Substitutions in a nanobody against an aminoglycoside phosphotransferase domain

The starting design is a 125-residue nanobody that rests its CDR2 and CDR3 loops against an aminoglycoside phosphotransferase domain-containing protein from Actinomycetes. All structures and binding effects here are computed, and none is measured. Numbering is sequential along each chain.

Target: MIHGDAWQGNLVVPRSTDPVLLDLDKVSLGQREWDLVQLAVDYTDFRRITDSQYRDFVDAYGGYDVTRWSGYRVLADIQELRWVGFAIGRTDSGRAAAAEAHHRIACLRGSIPKPWTWTAL

Starting design: QVQLVESGGGSVQAGGSLRLSCAASGSFSNFKAVGWFRQAPGKEREGVAALRTRFGIAYYADSVKGRFTVSLDNAKNTVYLQMNSLKPEDTALYYCAATKSIPQNPLGPGEYDYWGQGTQVTVSA

Predicted complex (target, then binder):
Amino acid sequence: MIHGDAWQGNLVVPRSTDPVLLDLDKVSLGQREWDLVQLAVDYTDFRRITDSQYRDFVDAYGGYDVTRWSGYRVLADIQELRWVGFAIGRTDSGRAAAAEAHHRIACLRGSIPKPWTWTAL
Amino acid sequence: QVQLVESGGGSVQAGGSLRLSCAASGSFSNFKAVGWFRQAPGKEREGVAALRTRFGIAYYADSVKGRFTVSLDNAKNTVYLQMNSLKPEDTALYYCAATKSIPQNPLGPGEYDYWGQGTQVTVSA
């Protein structure tokens, strides 16, 4: 059966794990991907862990590398935005927190190249 | 309220070993990170070793890499710090800490909400 409303006649039944970007719903996003993002950004954006450490983790977790998944960057950006919000919530605590919040914003806007160093607040 | 209680501190000669333990009154599975922090006289509190609990991935300060090992025993609800090849500069009050939020830096003390009272480690030359 061919149906043009299936966007050009291919009724490709994707796997039930549709990319998280389409739903942006935590029911549609596996807890797996959210959990993996917290580690993966340590590798891709902050370089807190080495290539070999990250490879060892991927191998131990069954070979799934979340950084190669099309939804990774969106989830990573969401998590990093939460950490910007954390720093903004601390700006009344002093000038160092305000400077860090501005730095994190500049990183997310693309003004500062990776790997980033974000100061613990 | 969750309580964290450290134990295992003491005095040791340089080159020696100590193992710190931190027992929690609640499950560590409710936390996103747990770790060890220290404060030496005249210095700020600093991260020593920490785990992202979901996967058990450990992070270490450069000054302790290769000498210290952090681990979590979920069944005993206890986090450990094995300290080997101790140096006088490791002398400090050691704290266990945990957080329910995902920290951007697991070694950042400001990221942590729950703290123990600390256990003293003294390393003599």
């Amino acid at each position: 059966m061919i149906h043009g409303d299936a966007w050009q006649g291919n009724l490709v039944v994707p796997r039930s794990t549709d990319p998280v970007l389409l739903d942006l719903d935590k029911v549609s996003l596996g807890q797996r991907e959210w959990d993996l993002v917290q580690l993966a950004v340590d590798y891709t954006d902050f370089r807190r862990i080495t290539d070999s450490q990250y490879r060892d983790f991927v191998d131990a977790y069954g070979g799934y590398d979340v950084t190669r998944w099309s939804g990774y960057r969106v989830l990573a950006d969401i998590q990093e935005l939460r950490w910007v919000g954390f720093a903004i919530g601390r700006t009344d605590s002093g000038r160092a927190a305000a400077a860090e919040a501005h730095h994190r914003i500049a990183c997310l806007r693309g003004s500062i190249p990776k790997p980033w160093t974000w100061t613990a607040l | 309220q969750v309580q964290l209680v450290e134990s295992g501190g003491g005095s040791v000669q340089a080159g020696g070993s100590l193992r710190l333990s931190c027992a929690a009154s609640g499950s560590f599975s409710n936390f996103k990170a747990v770790g060890w922090f220290r404060q030496a006289p005249g210095k700020e509190r600093e991260g020593v070793a920490a785990l992202r609990t979901r996967f058990g991935i450990a992070y270490y300060a450069d000054s302790v890499k290769g000498r210290f090992t952090v681990s979590l025993d979920n069944a005993k609800n206890t986090v450990y710090l094995q300290m080997n090849s101790l140096k006088p500069e490791d002398t400090a009050l050691y704290y266990c800490a945990a957080t329910k939020s995902i920290p951007q830096n697991p070694l950042g003390p400001g990221e942590y909400d729950y703290w123990g009272q600390g256990t003293q480690v003294t390393v003599s030359a």

In CDR2, binder R52 and R54 form salt bridges with target D42 and D35, while binder F55 and I57 cover a hydrophobic patch around target F57. CDR3 reaches target R48, W83, R90 and W118.

The first variant, Q104→E, replaces a glutamine that lies against target W83 and W118 and hydrogen-bonds to target R48 and the W118 backbone. Introducing it is predicted to lower binding. The glutamate forms salt bridges with target R48 and R104, but burying a charge beside tryptophans may cost more than these return.

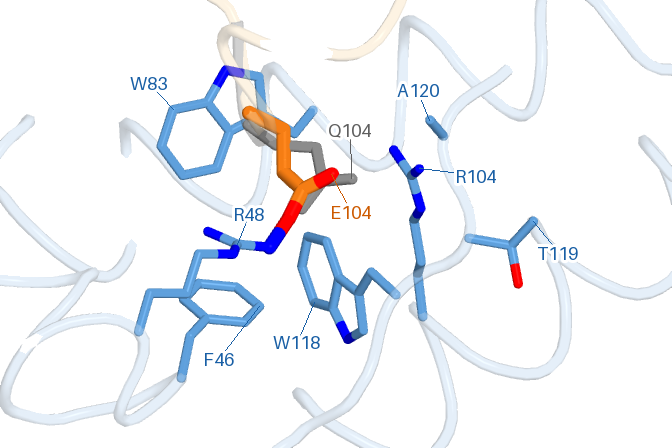
Q104→E near target R48, W83, R104 and W118, with the old side chain gray, the new one orange and target residues blue. These views use one predicted model apiece and draw its polar contacts as dashes; some don't hold up in repeat predictions, and the text doesn't count them.

R52→E reverses the charge of an arginine that contacts target Q38, pairs with D42 and sits near R48. After this substitution, the modelled binder holds on far more loosely than the best design so far. The Q38 contact survives but the salt bridge is gone, and an acid probably fits poorly near target D42.

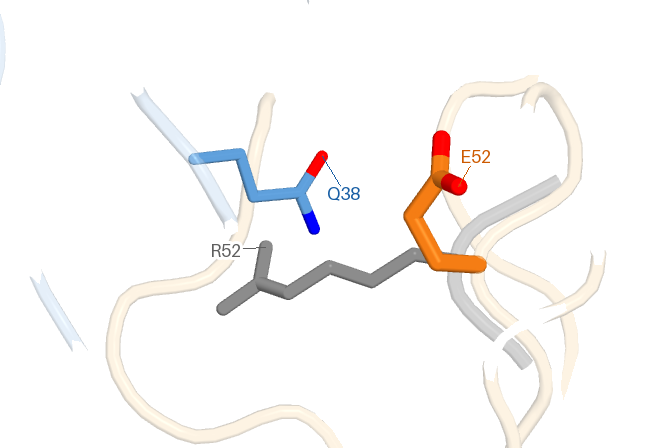
R52→E beside target Q38, with the old binder laid onto the new pose.

P103→W replaces a CDR3 proline that only grazes target W83. The substitution is expected to weaken the complex greatly. No reliable pose emerges, so contacts offer no explanation, though the loop may need proline's rigidity.

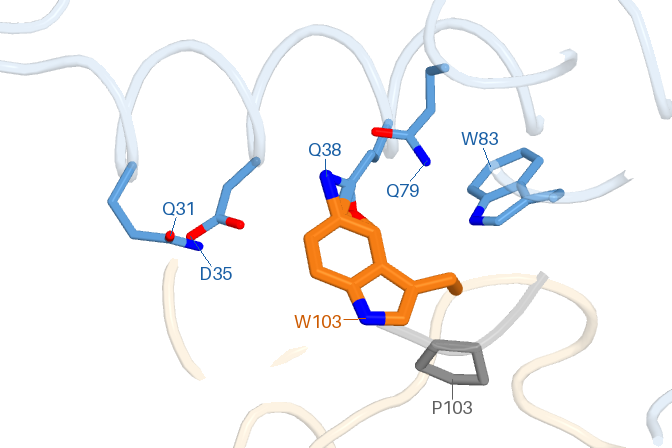
P103→W with target Q31, D35, Q38, Q79 and W83.

R54→Y replaces the arginine paired with target D35. Introducing it leaves predicted binding about the same. Tyrosine still lies against D35, suggesting that the salt bridge adds little. The substitution is not kept.

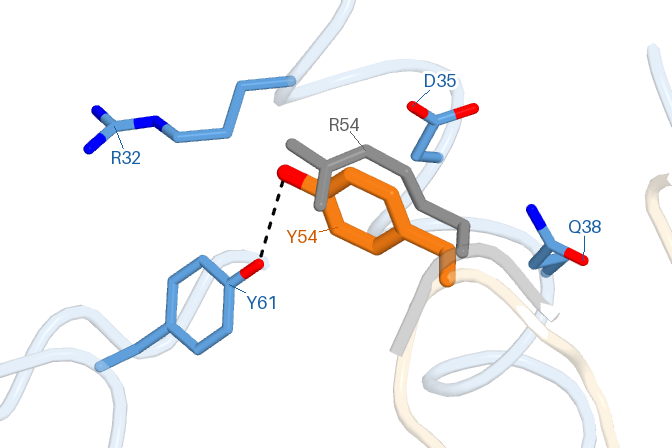
R54→Y with target R32, D35, Q38 and Y61.

The next variant combines R52→L, Q104→F and G108→T, altering the partner of target D42, the glutamine against target W83 and W118, and a glycine that brushes target A120. The computed hold is looser than that of the best design so far. The pose shifts, binder F104 meets target F46, R48, W83 and W118, and T108 rests on target A120. Binder L52 and Y59 make no contact with target D42, which may matter, but the substitutions' effects cannot be separated.

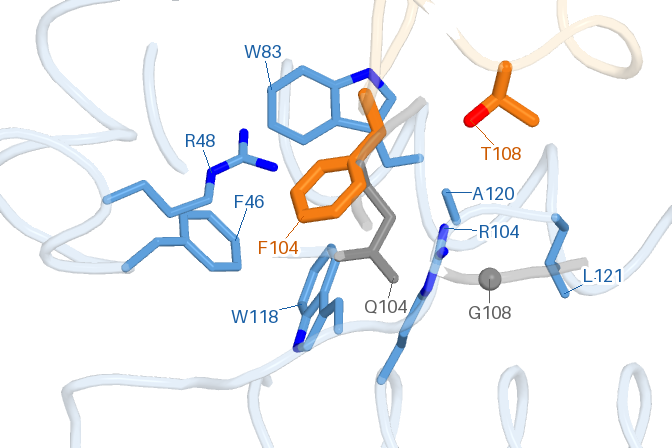
Q104→F and G108→T with target F46, R48, W83, W118 and A120.

R52→A removes most of the side chain that reaches target Q38 and D42. This is expected to weaken the complex substantially. Alanine makes no lasting contact, the pose shifts, and binder Q104 loses its side-chain hydrogen bonds. Position 52 appears to need length, positive charge or both.

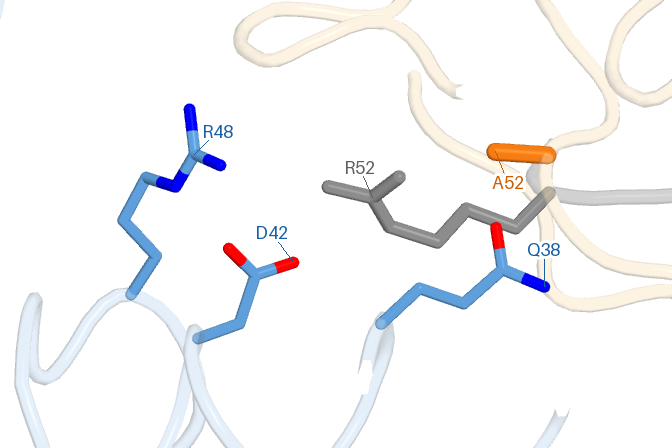
R52→A with target Q38, D42 and R48.

Y59→F removes the hydroxyl from a tyrosine that hydrogen-bonds to target D42 and contacts R48 and I49. Predicted binding stays roughly intact. Phenylalanine only skims D42, so the hydrogen bond seems dispensable, or is offset by a new one from binder R52 to the target Q38 backbone. The tyrosine is retained.

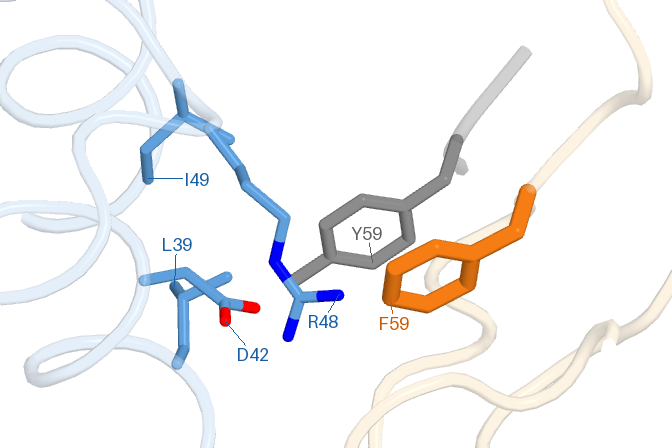
Y59→F with target L39, D42, R48 and I49.

P106→A changes a CDR3 proline with no persistent target contact. Afterwards, the binder is predicted to hold on much more loosely than the best design so far. Alanine makes no lasting contact either, and the small changes elsewhere do not explain the loss. The proline may set the loop's shape.

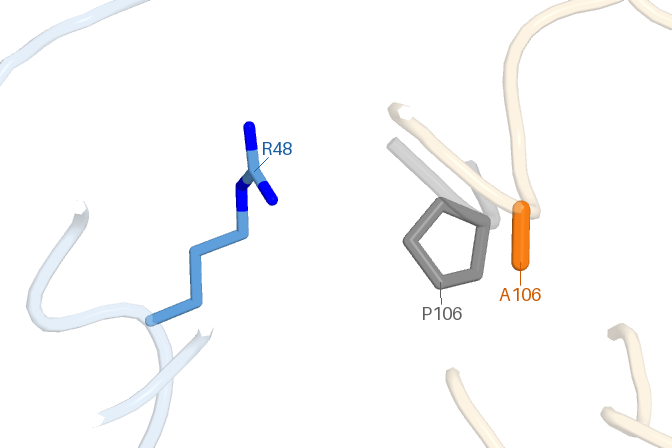
P106→A with target R48.

N105→L replaces an asparagine in light contact with target R48 and A120. It is expected to weaken the complex. Leucine packs against target R48, T119 and A120, but the pose shifts, binder Y59 leaves target D42, and binder Q104 loses a hydrogen bond to R48. The added packing may come at its neighbours' expense.

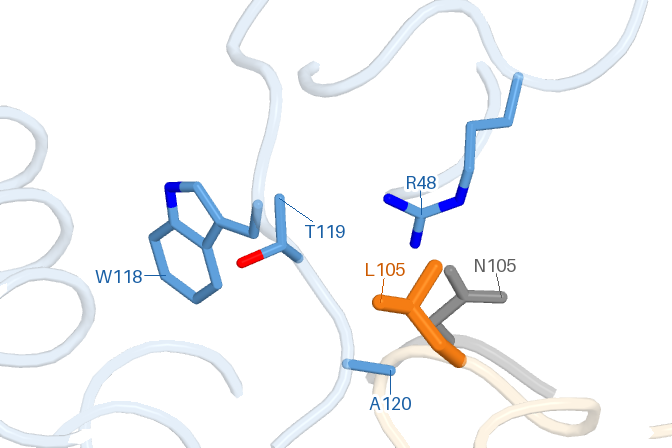
N105→L with target R48, W118, T119 and A120.

G110→E adds a side chain where the binder backbone hydrogen-bonds to target R90. Introducing it lowers predicted binding. The glutamate gains a salt bridge with R90 and a backbone hydrogen bond with target L121, while the original bond disappears, as do the side-chain hydrogen bonds of binder Q104. Glycine may allow a backbone geometry that other residues strain.

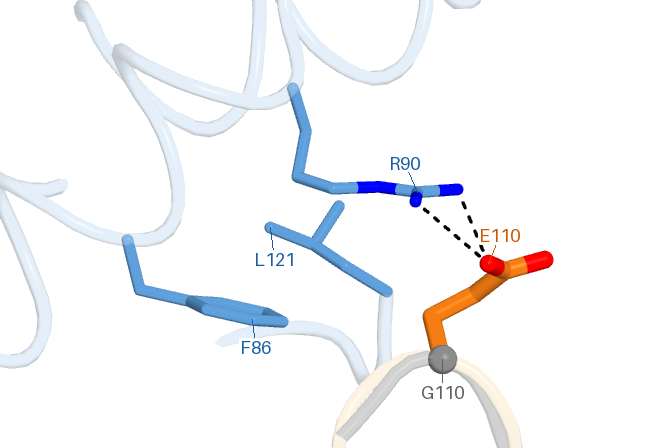
G110→E with target F86, R90 and L121, the old binder laid onto the new pose.

P103→D puts an acid in place of the proline at the edge of target W83. The modelled hold is far looser than that of the best design so far, and the pose is again unreliable. That such different replacements both fare badly points to the loss of proline itself.

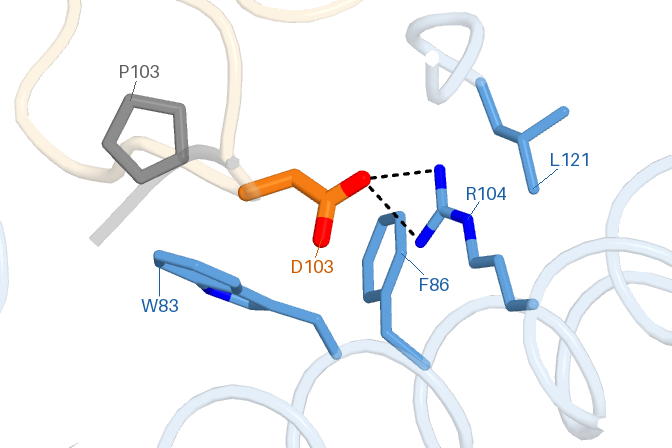
P103→D with target W83, F86, R104 and L121.

R54→F, G108→L and G110→A together replace the partner of target D35 and the glycines beside target A120 and R90. The combination is expected to weaken the complex. In a shifted pose, binder F54 stays on target D35, L108 reaches target T119 and A120, and A110 lacks the bond to R90. Losing G110 is a plausible cause, given the earlier result, but is not isolated here.

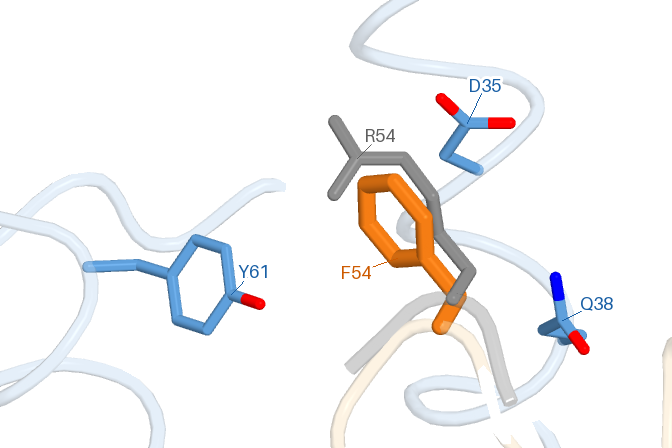
R54→F with target D35, Q38 and Y61.

Another variant combines R52→K, F55→I and Q104→W. The old residues pair with target D42, cover target D35, L36, F57 and Y61, and lie against target R48, W83 and W118, respectively. Introducing them is predicted to raise binding, and this becomes the best design so far. Binder W104 packs among target F46, R48, W83, W118 and A120, a largely aromatic site that plausibly suits an indole. Binder K52 touches target Q38 without the salt bridge, and I55 stays on target F57 and Y61. The pose shifts, bringing binder I57 and A58 against target L11 to V13. No single substitution can be credited.

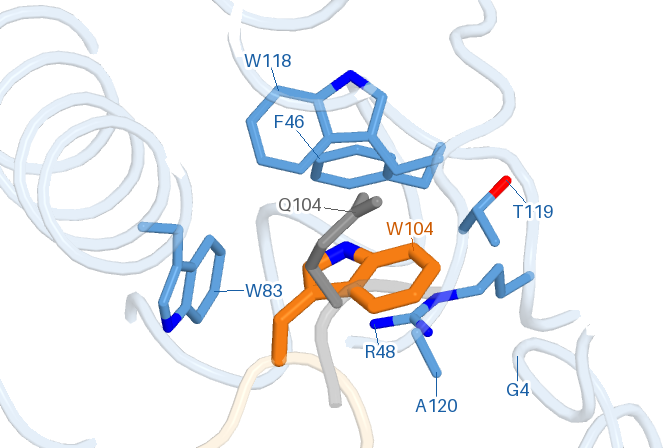
Q104→W with target F46, R48, W83, W118 and A120.

On this background, I102→Y replaces an isoleucine that contacts target Q38 and Q79 and bonds through its backbone to W83. The modelled binder then holds on more tightly than the best design so far, and the substitution is carried forward. Tyrosine keeps the Q38 contact and the W83 bond and adds a hydrogen bond to target D35. A ring tipped with a hydroxyl probably suits this polar surface.

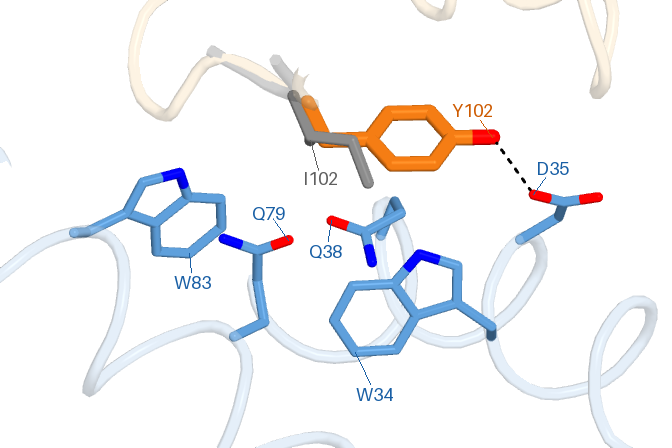
I102→Y with target W34, D35, Q38, Q79 and W83.

I55→F, W104→F and N105→L then alter the isoleucine on target D35 and F57, the tryptophan in the aromatic site, and the asparagine on target A120. Together they are expected to weaken the complex greatly. Binder F55 regains target L36 and L105 reaches target T119, but F104 misses T119 and A120, and binder K52 loses a hydrogen bond to the target Q38 backbone. The smaller ring and the leucine, already unfavorable alone, may both contribute.

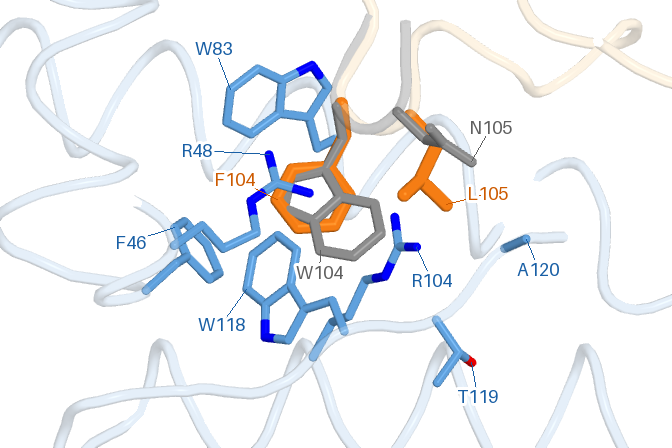
W104→F and N105→L with target F46, R48, W83, W118, T119 and A120.

The best design overall carries R52→K, F55→I, I102→Y and Q104→W. It is predicted to bind better than the start, with a confidently modelled interface.

Final design: QVQLVESGGGSVQAGGSLRLSCAASGSFSNFKAVGWFRQAPGKEREGVAALKTRIGIAYYADSVKGRFTVSLDNAKNTVYLQMNSLKPEDTALYYCAATKSYPWNPLGPGEYDYWGQGTQVTVSA

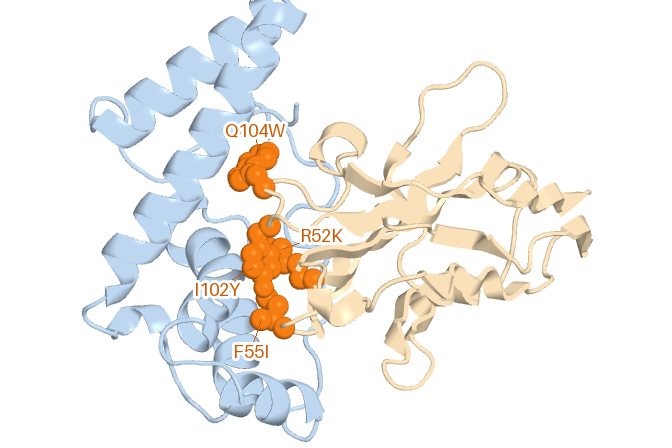
The final complex, with the target pale blue, the binder pale orange and the side chains that differ from the start as orange spheres.

Against this target, the predictions favor a tyrosine at binder position 102, bonding to target D35, and a long, positively charged residue at 52, near target Q38. They also favor, though only tested in combination, tryptophan at 104 among target F46, W83 and W118, with isoleucine at 55 on target F57. Binder positions 57 to 60 extend the interface along target N10 to V13 through hydrophobic packing and backbone hydrogen bonds. Positions 54 and 59 each tolerate the aromatic replacement tried alone in the starting design. The predictions argue for keeping binder P103, P106 and G110, and for avoiding an acidic or small residue at 52, leucine at 105, and glutamate at 104 or 110, even where it forms a salt bridge.